Edits to a minibinder against DnrO

The target was the DnrO protein from Pseudomonadota.

Target sequence: MRSTKVSISLMLVMSFVTADAAETDHHHHGDAGTALQRNAGQLWMTDAALRESMAALRVTFASHHQEIHNGSLSADGYTSLATTTENTIARVIAQCQLEPEADAQLHLILSKLMDAAQEMRHTTDLSHARRAAIQAINALNAYPEHFDDPSFVPIEEREVSVLKSSAIDKEPSSPHP

Starting binder sequence: MRKSEKYLRETLKLFAPYIRRALRKLINNPEEFTDEDRFVLDIYKALQKKAARYIEEEEKEEQ

All structures and binding changes described here were predicted by a computational model, and none was observed in an experiment.

Step 1 tested I43D in the starting design, and the edit lowered predicted affinity. I43, in the binder's second helix, had rested against the target's A90 and I93. With aspartate there, the model could not place the binder with confidence. A charged side chain is costly to bury against nonpolar ones, because it gives up water and gains no partner in return, and that was the likely problem here. The starting design was kept.

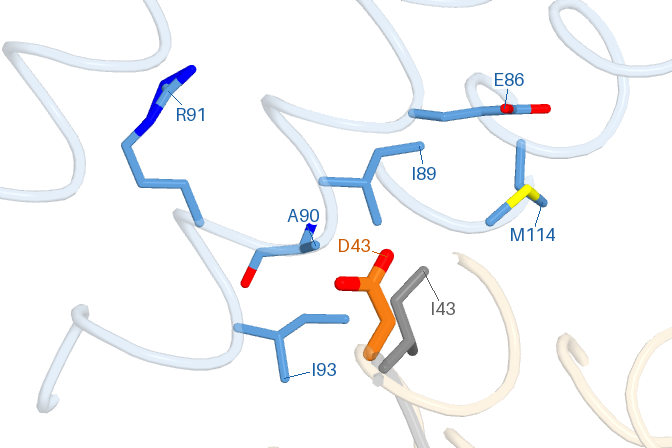
I43D, with the variant laid onto the earlier pose, showing the old side chain in gray, the new one in orange and target residues including A90 and I93 in blue. Dashes in these pictures mark polar contacts in a single prediction; the text follows the consensus of the predictions, so the two can differ.

The edit in step 2 was Y54N, and the predicted binding improved over the starting design. Y54, late in the second helix, had lain against the target's P100 and made hydrogen bonds to D103 and the backbone of L98. The smaller asparagine only grazed P100, and the pose shifted. The binder's Y7 gave up its packing against target D103 and H107 and picked up E101, while the binder's F15 left H107 and reached I89. The binder's R20 also formed a salt bridge with target D20.

The design thus improved despite losing hydrogen bonds at the edited position. One reading was that the tyrosine ring had held the binder in a less favorable seat, and that removing it let the first helix settle differently. Y54N was carried forward, making this the best design so far.

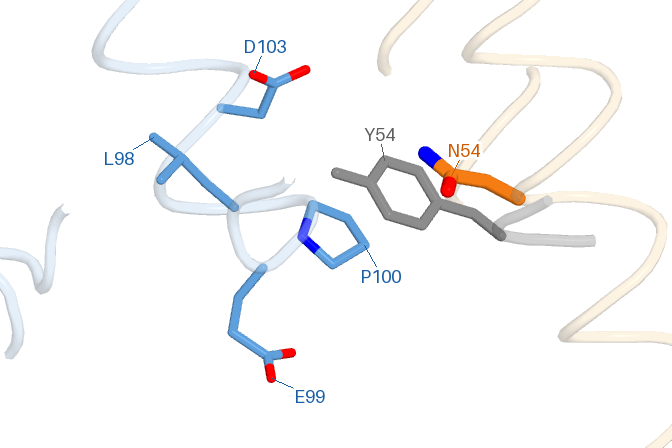
Y54N beside target residues L98, E99, P100 and D103.

In step 3, F15L made the predicted interaction much weaker than that of the best design so far. F15 projected from the first helix into a largely nonpolar patch formed by the target's I89, L110, S111 and M114. The leucine variant had no reliable pose. Leucine is also hydrophobic, but it is smaller and lacks a broad, flat ring, which suggested that the patch needed filling as well as a nonpolar partner. F15 was retained.

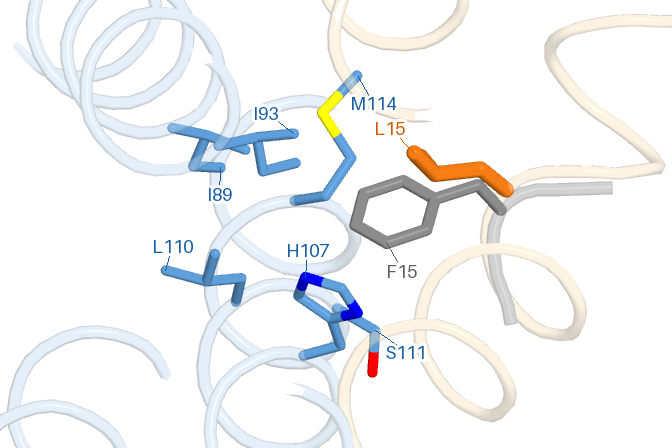
F15L laid onto the earlier pose, among target residues including I89, L110, S111 and M114.

A16G, in step 4, greatly weakened the modelled binding to the target. The methyl group of A16, in the binder's first helix, had touched the ring of the target's F16. With glycine, the binder's placement became uncertain. Glycine removes that small nonpolar contact and also makes a helical backbone more flexible, and either effect could have contributed. The edit was dropped.

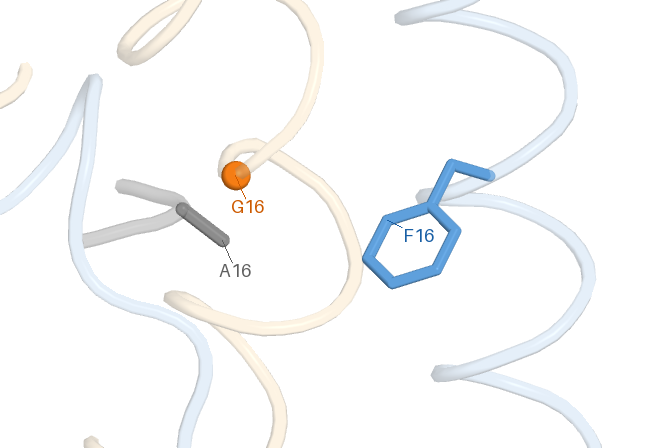
A16G next to the target's F16.

Step 5 tried Y18N, which sharply lowered predicted affinity. Y18, in the first helix, had covered the target's M114, D115 and Q118 and made a hydrogen bond to D115. No dependable pose emerged for the variant. Asparagine can form hydrogen bonds, but it was probably too short to reach the same partner and too small to replace the packing surface of the ring. Y18 stayed.

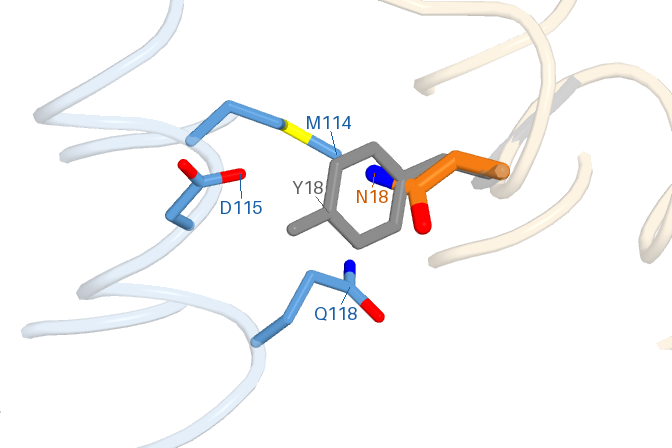
Y18N laid onto the earlier pose, with target residues M114, D115 and Q118.

For E5D in step 6, the computed binding was much weakened against the best design so far. E5, near the start of the first helix, had made no lasting contact with the target, yet the variant could not be placed reliably. The contacts did not explain this. Aspartate keeps the charge of glutamate but is less suited to a helix, so an effect on the binder's own structure was possible. The edit was discarded.

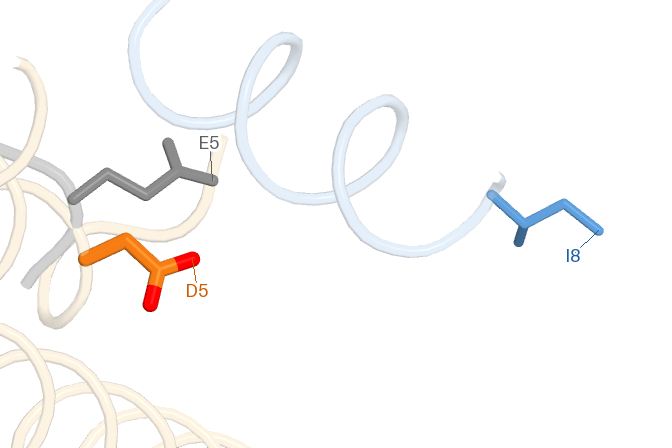
E5D with the target's I8.

Compared with the best design so far, E56W in step 7 made the predicted interaction far weaker. E56, toward the end of the second helix, had no steady partner on the target, and the tryptophan variant gave no trustworthy pose. No particular contact accounted for the result. Replacing a charged, helix-friendly residue with a large aromatic one may have disturbed this end of the binder. E56 was kept.

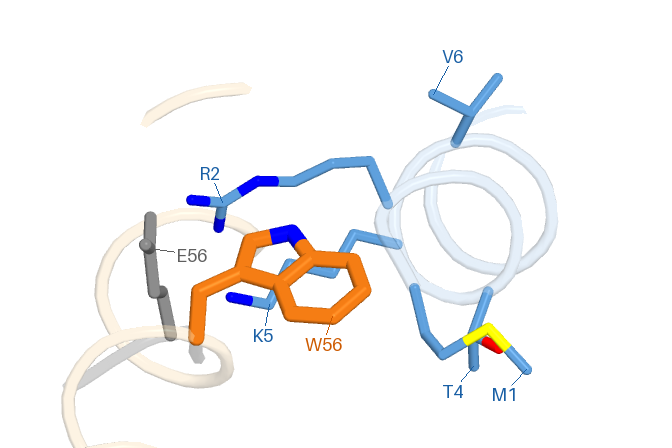
E56W laid onto the earlier pose, with target residues M1, R2, T4, K5 and V6.

A52D, in step 8, weakened the predicted binding to the target. A52, in the second helix, had only brushed the target's S9, and the aspartate made no consistent contact. Elsewhere, the binder's L12 lost its packing against target F16, and the salt bridge between binder R20 and target D20 disappeared. These losses suggested a looser fit against the target's N-terminal region, though how the edit caused them was unclear. It was not carried forward.

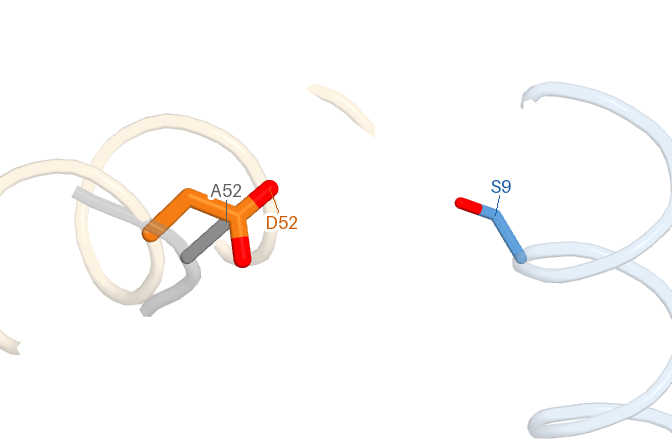
A52D near the target's S9.

Step 9 introduced L8V, and predicted affinity fell steeply. L8, in the binder's first helix, had leaned on the target's L12. With valine, the model did not settle on a convincing pose. Valine is shorter and branches right next to the backbone, so it may have both fallen short of the target's leucine and made the helix less stable. L8 remained.

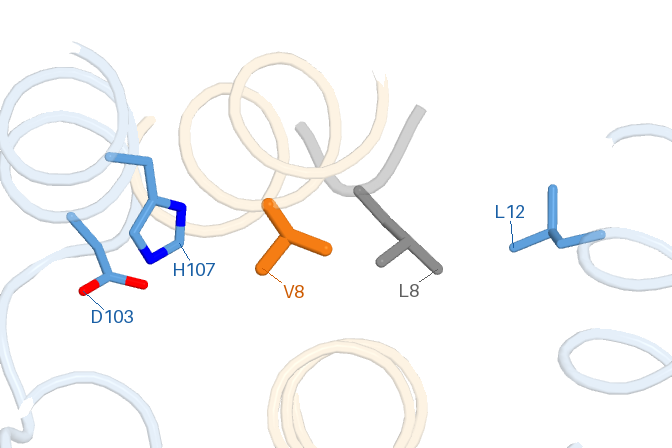
L8V laid onto the earlier pose, with target residues L12, D103 and H107.

The edit in step 10 was P17M, and the modelled binding was far poorer than for the best design so far. P17, within the first helix, had held no steady contact with the target, and the methionine variant had no well-defined placement. The contacts offered no explanation. Proline tends to bend a helix, however, and such a bend might have helped aim the binder's neighboring F15, A16 and Y18 at the target. The proline was retained.

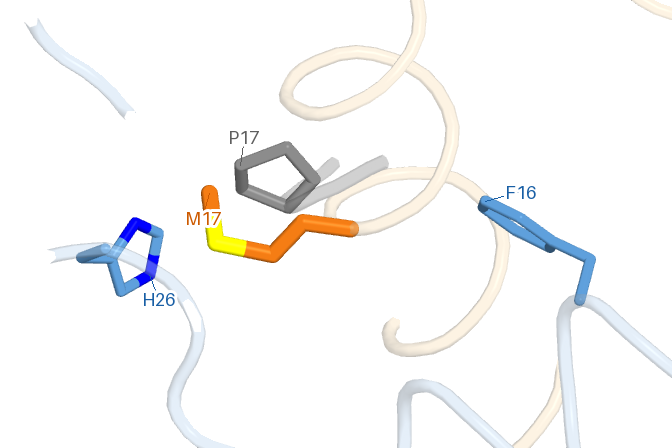
P17M laid onto the earlier pose, with target residues F16 and H26.

In step 11, E56P made the predicted interaction much weaker than that of the best design so far. As in step 7, the glutamate had no regular target contact to lose, and the variant's pose was unreliable. Proline lacks the backbone hydrogen that a helix uses for bonding, so it could have frayed the second helix. With tryptophan also scoring poorly, the simplest inference was that E56 supported the binder's own structure. The edit was dropped.

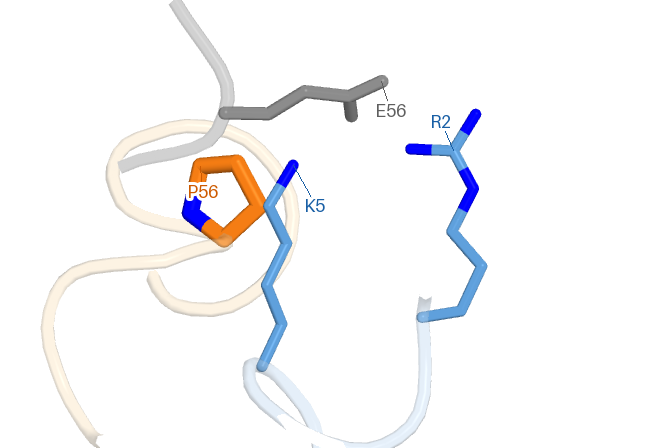
E56P laid onto the earlier pose, with target residues R2 and K5.

F15D, in step 12, severely weakened the computed binding to the target. It replaced the ring that sat against the target's I89, L110, S111 and M114 with a short, charged side chain, and the model could no longer position the binder with confidence. Burying a charge there would be unfavorable, but uncharged leucine had also fared very poorly. The loss of the ring's size and shape was the explanation that fitted both variants. F15 again stayed.

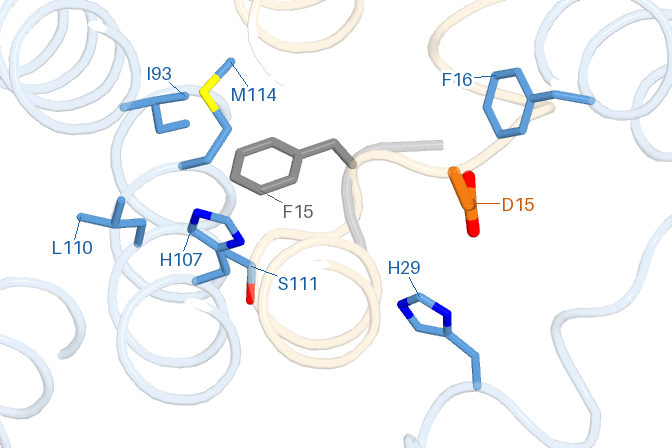
F15D laid onto the earlier pose, among target residues including I93, H107, L110, S111 and M114.

Step 13 tested R24Q, which left predicted affinity about the same. R24, in the first helix, had made only a glancing contact with the target's A21, and glutamine made no persistent one. The position appeared to lie at the rim of the interface, where one long polar side chain could stand in for another and the positive charge mattered little. With no clear gain, the edit was not adopted.

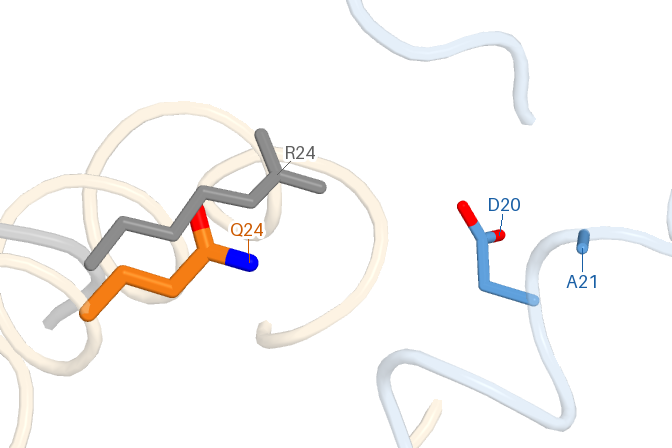
R24Q near target residues D20 and A21.

For F39L in step 14, the predicted binding was greatly improved over the best design so far. F39, early in the second helix, had been lying against the target's T83 and N87. Leucine kept N87 and exchanged T83 for E86 and A90. Farther along the same helix, the binder's L47 gained contact with target H107.

The smaller side chain probably fitted this stretch of target helix better and let the binder's second helix seat more snugly. The same substitution had been very costly at position 15, so the choice between phenylalanine and leucine evidently depended on the local surface. F39L was carried forward alongside Y54N.

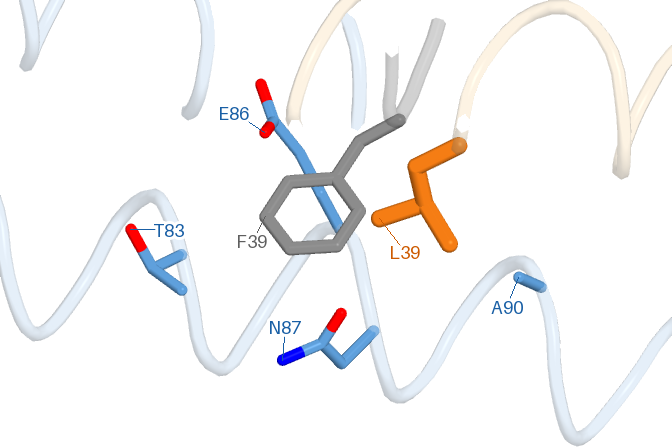
F39L against target residues T83, E86, N87 and A90.

Relative to this new best design so far, Y18K in step 15 made the predicted interaction far weaker. The tyrosine had still been packed against the target's M114, D115 and Q118, with its hydrogen bond to D115. Lysine could in principle have paired with that aspartate, but the variant yielded no credible pose. Together with Y18N, this suggested that a polar or charged group could not substitute for a rigid ring that both covered the surface and positioned a hydroxyl. Y18 was kept.

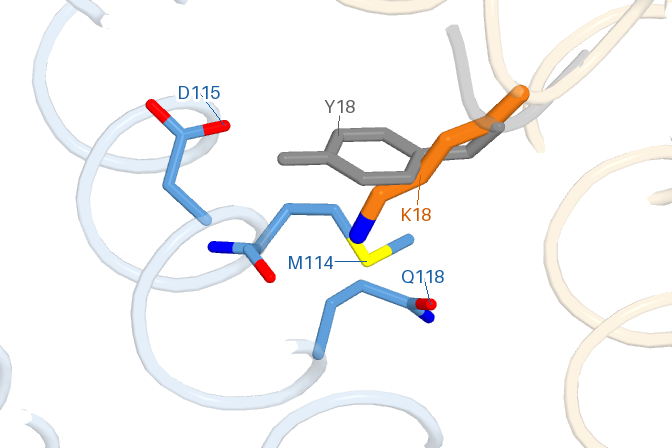
Y18K laid onto the earlier pose, with target residues M114, D115 and Q118.

N54F, in step 16, greatly weakened the predicted binding to the target. N54 had by now been resting on the target's P100, and phenylalanine did so too. The differences lay elsewhere. The binder's Y7 left target P100 and E101 and returned to D103, packing against it and forming a hydrogen bond. The binder's L47 lost target H107, while its L14 gained that contact.

Y7 had also sat against target D103 when position 54 was tyrosine. Both aromatic residues therefore went with a similar arrangement and a poorer prediction than asparagine, which supported the idea that a ring here pushed the binder into a less favorable seat. N54 was retained.

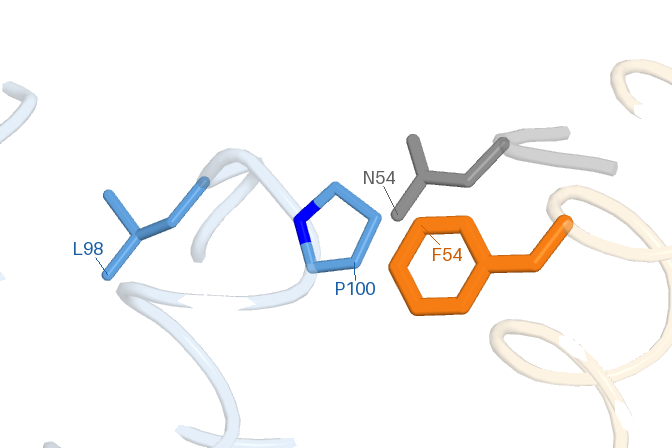
N54F beside target residues L98 and P100.

Step 17 tried T11V, and predicted affinity dropped sharply. T11, in the first helix, had packed against the target's H107 and formed a hydrogen bond with it. The variant took a different pose, in which valine had no steady target contact. Valine is nearly the same shape as threonine but has a methyl in place of the hydroxyl, so the hydrogen bond probably helped hold the binder in register. The edit was discarded.

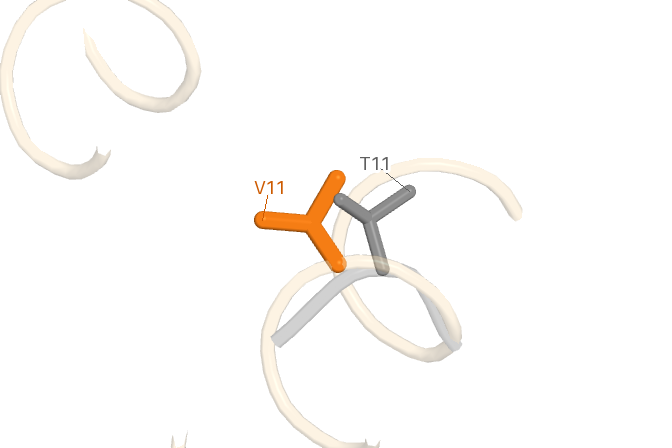
T11V, with the old binder laid onto the new pose and no target residue close enough to be drawn.

The best design overall was the one from step 14, carrying Y54N and F39L. Its predicted binding was far better than that of the starting design, and its interface was modelled with confidence.

Final binder sequence: MRKSEKYLRETLKLFAPYIRRALRKLINNPEEFTDEDRLVLDIYKALQKKAARNIEEEEKEEQ

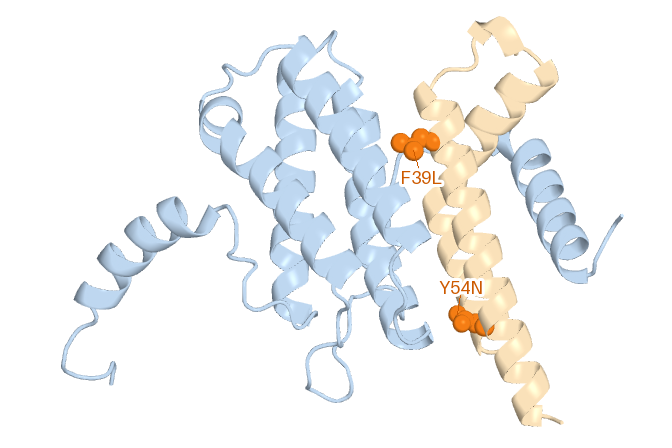
The whole final complex, with the target in pale blue, the binder in pale orange and the side chains that differ from the start as orange spheres.

Taken together, the predictions favored a binder with a well-filled nonpolar center and precisely placed polar groups around it. On the first helix, that meant phenylalanine at 15 against the target's I89, L110, S111 and M114, tyrosine at 18 over M114, D115 and Q118, and threonine at 11 for the hydrogen bond to H107. The binder's L8 and A16 supplied nonpolar contacts with the target's N-terminal region. On the second helix, the predictions favored leucine at 39 against the target's E86, N87 and A90, a hydrophobic residue at 43 against I89 and A90, and a small residue such as asparagine at 54 beside P100. The final model also held salt bridges from the binder's K3, E36 and K50 to the target's E101, R121 and D103, respectively, though no edit tested them.

The predictions argued against aspartate at binder positions 15, 43 and 52, against removing the rings at 15 and 18, and against aromatic rings at 39 and 54. They also disfavored the replacements tried at the binder's E5, P17 and E56, even though those residues had no steady target contact. Only position 24 took an edit with little predicted effect, so a lack of contact was a poor guide to which residues were free to change.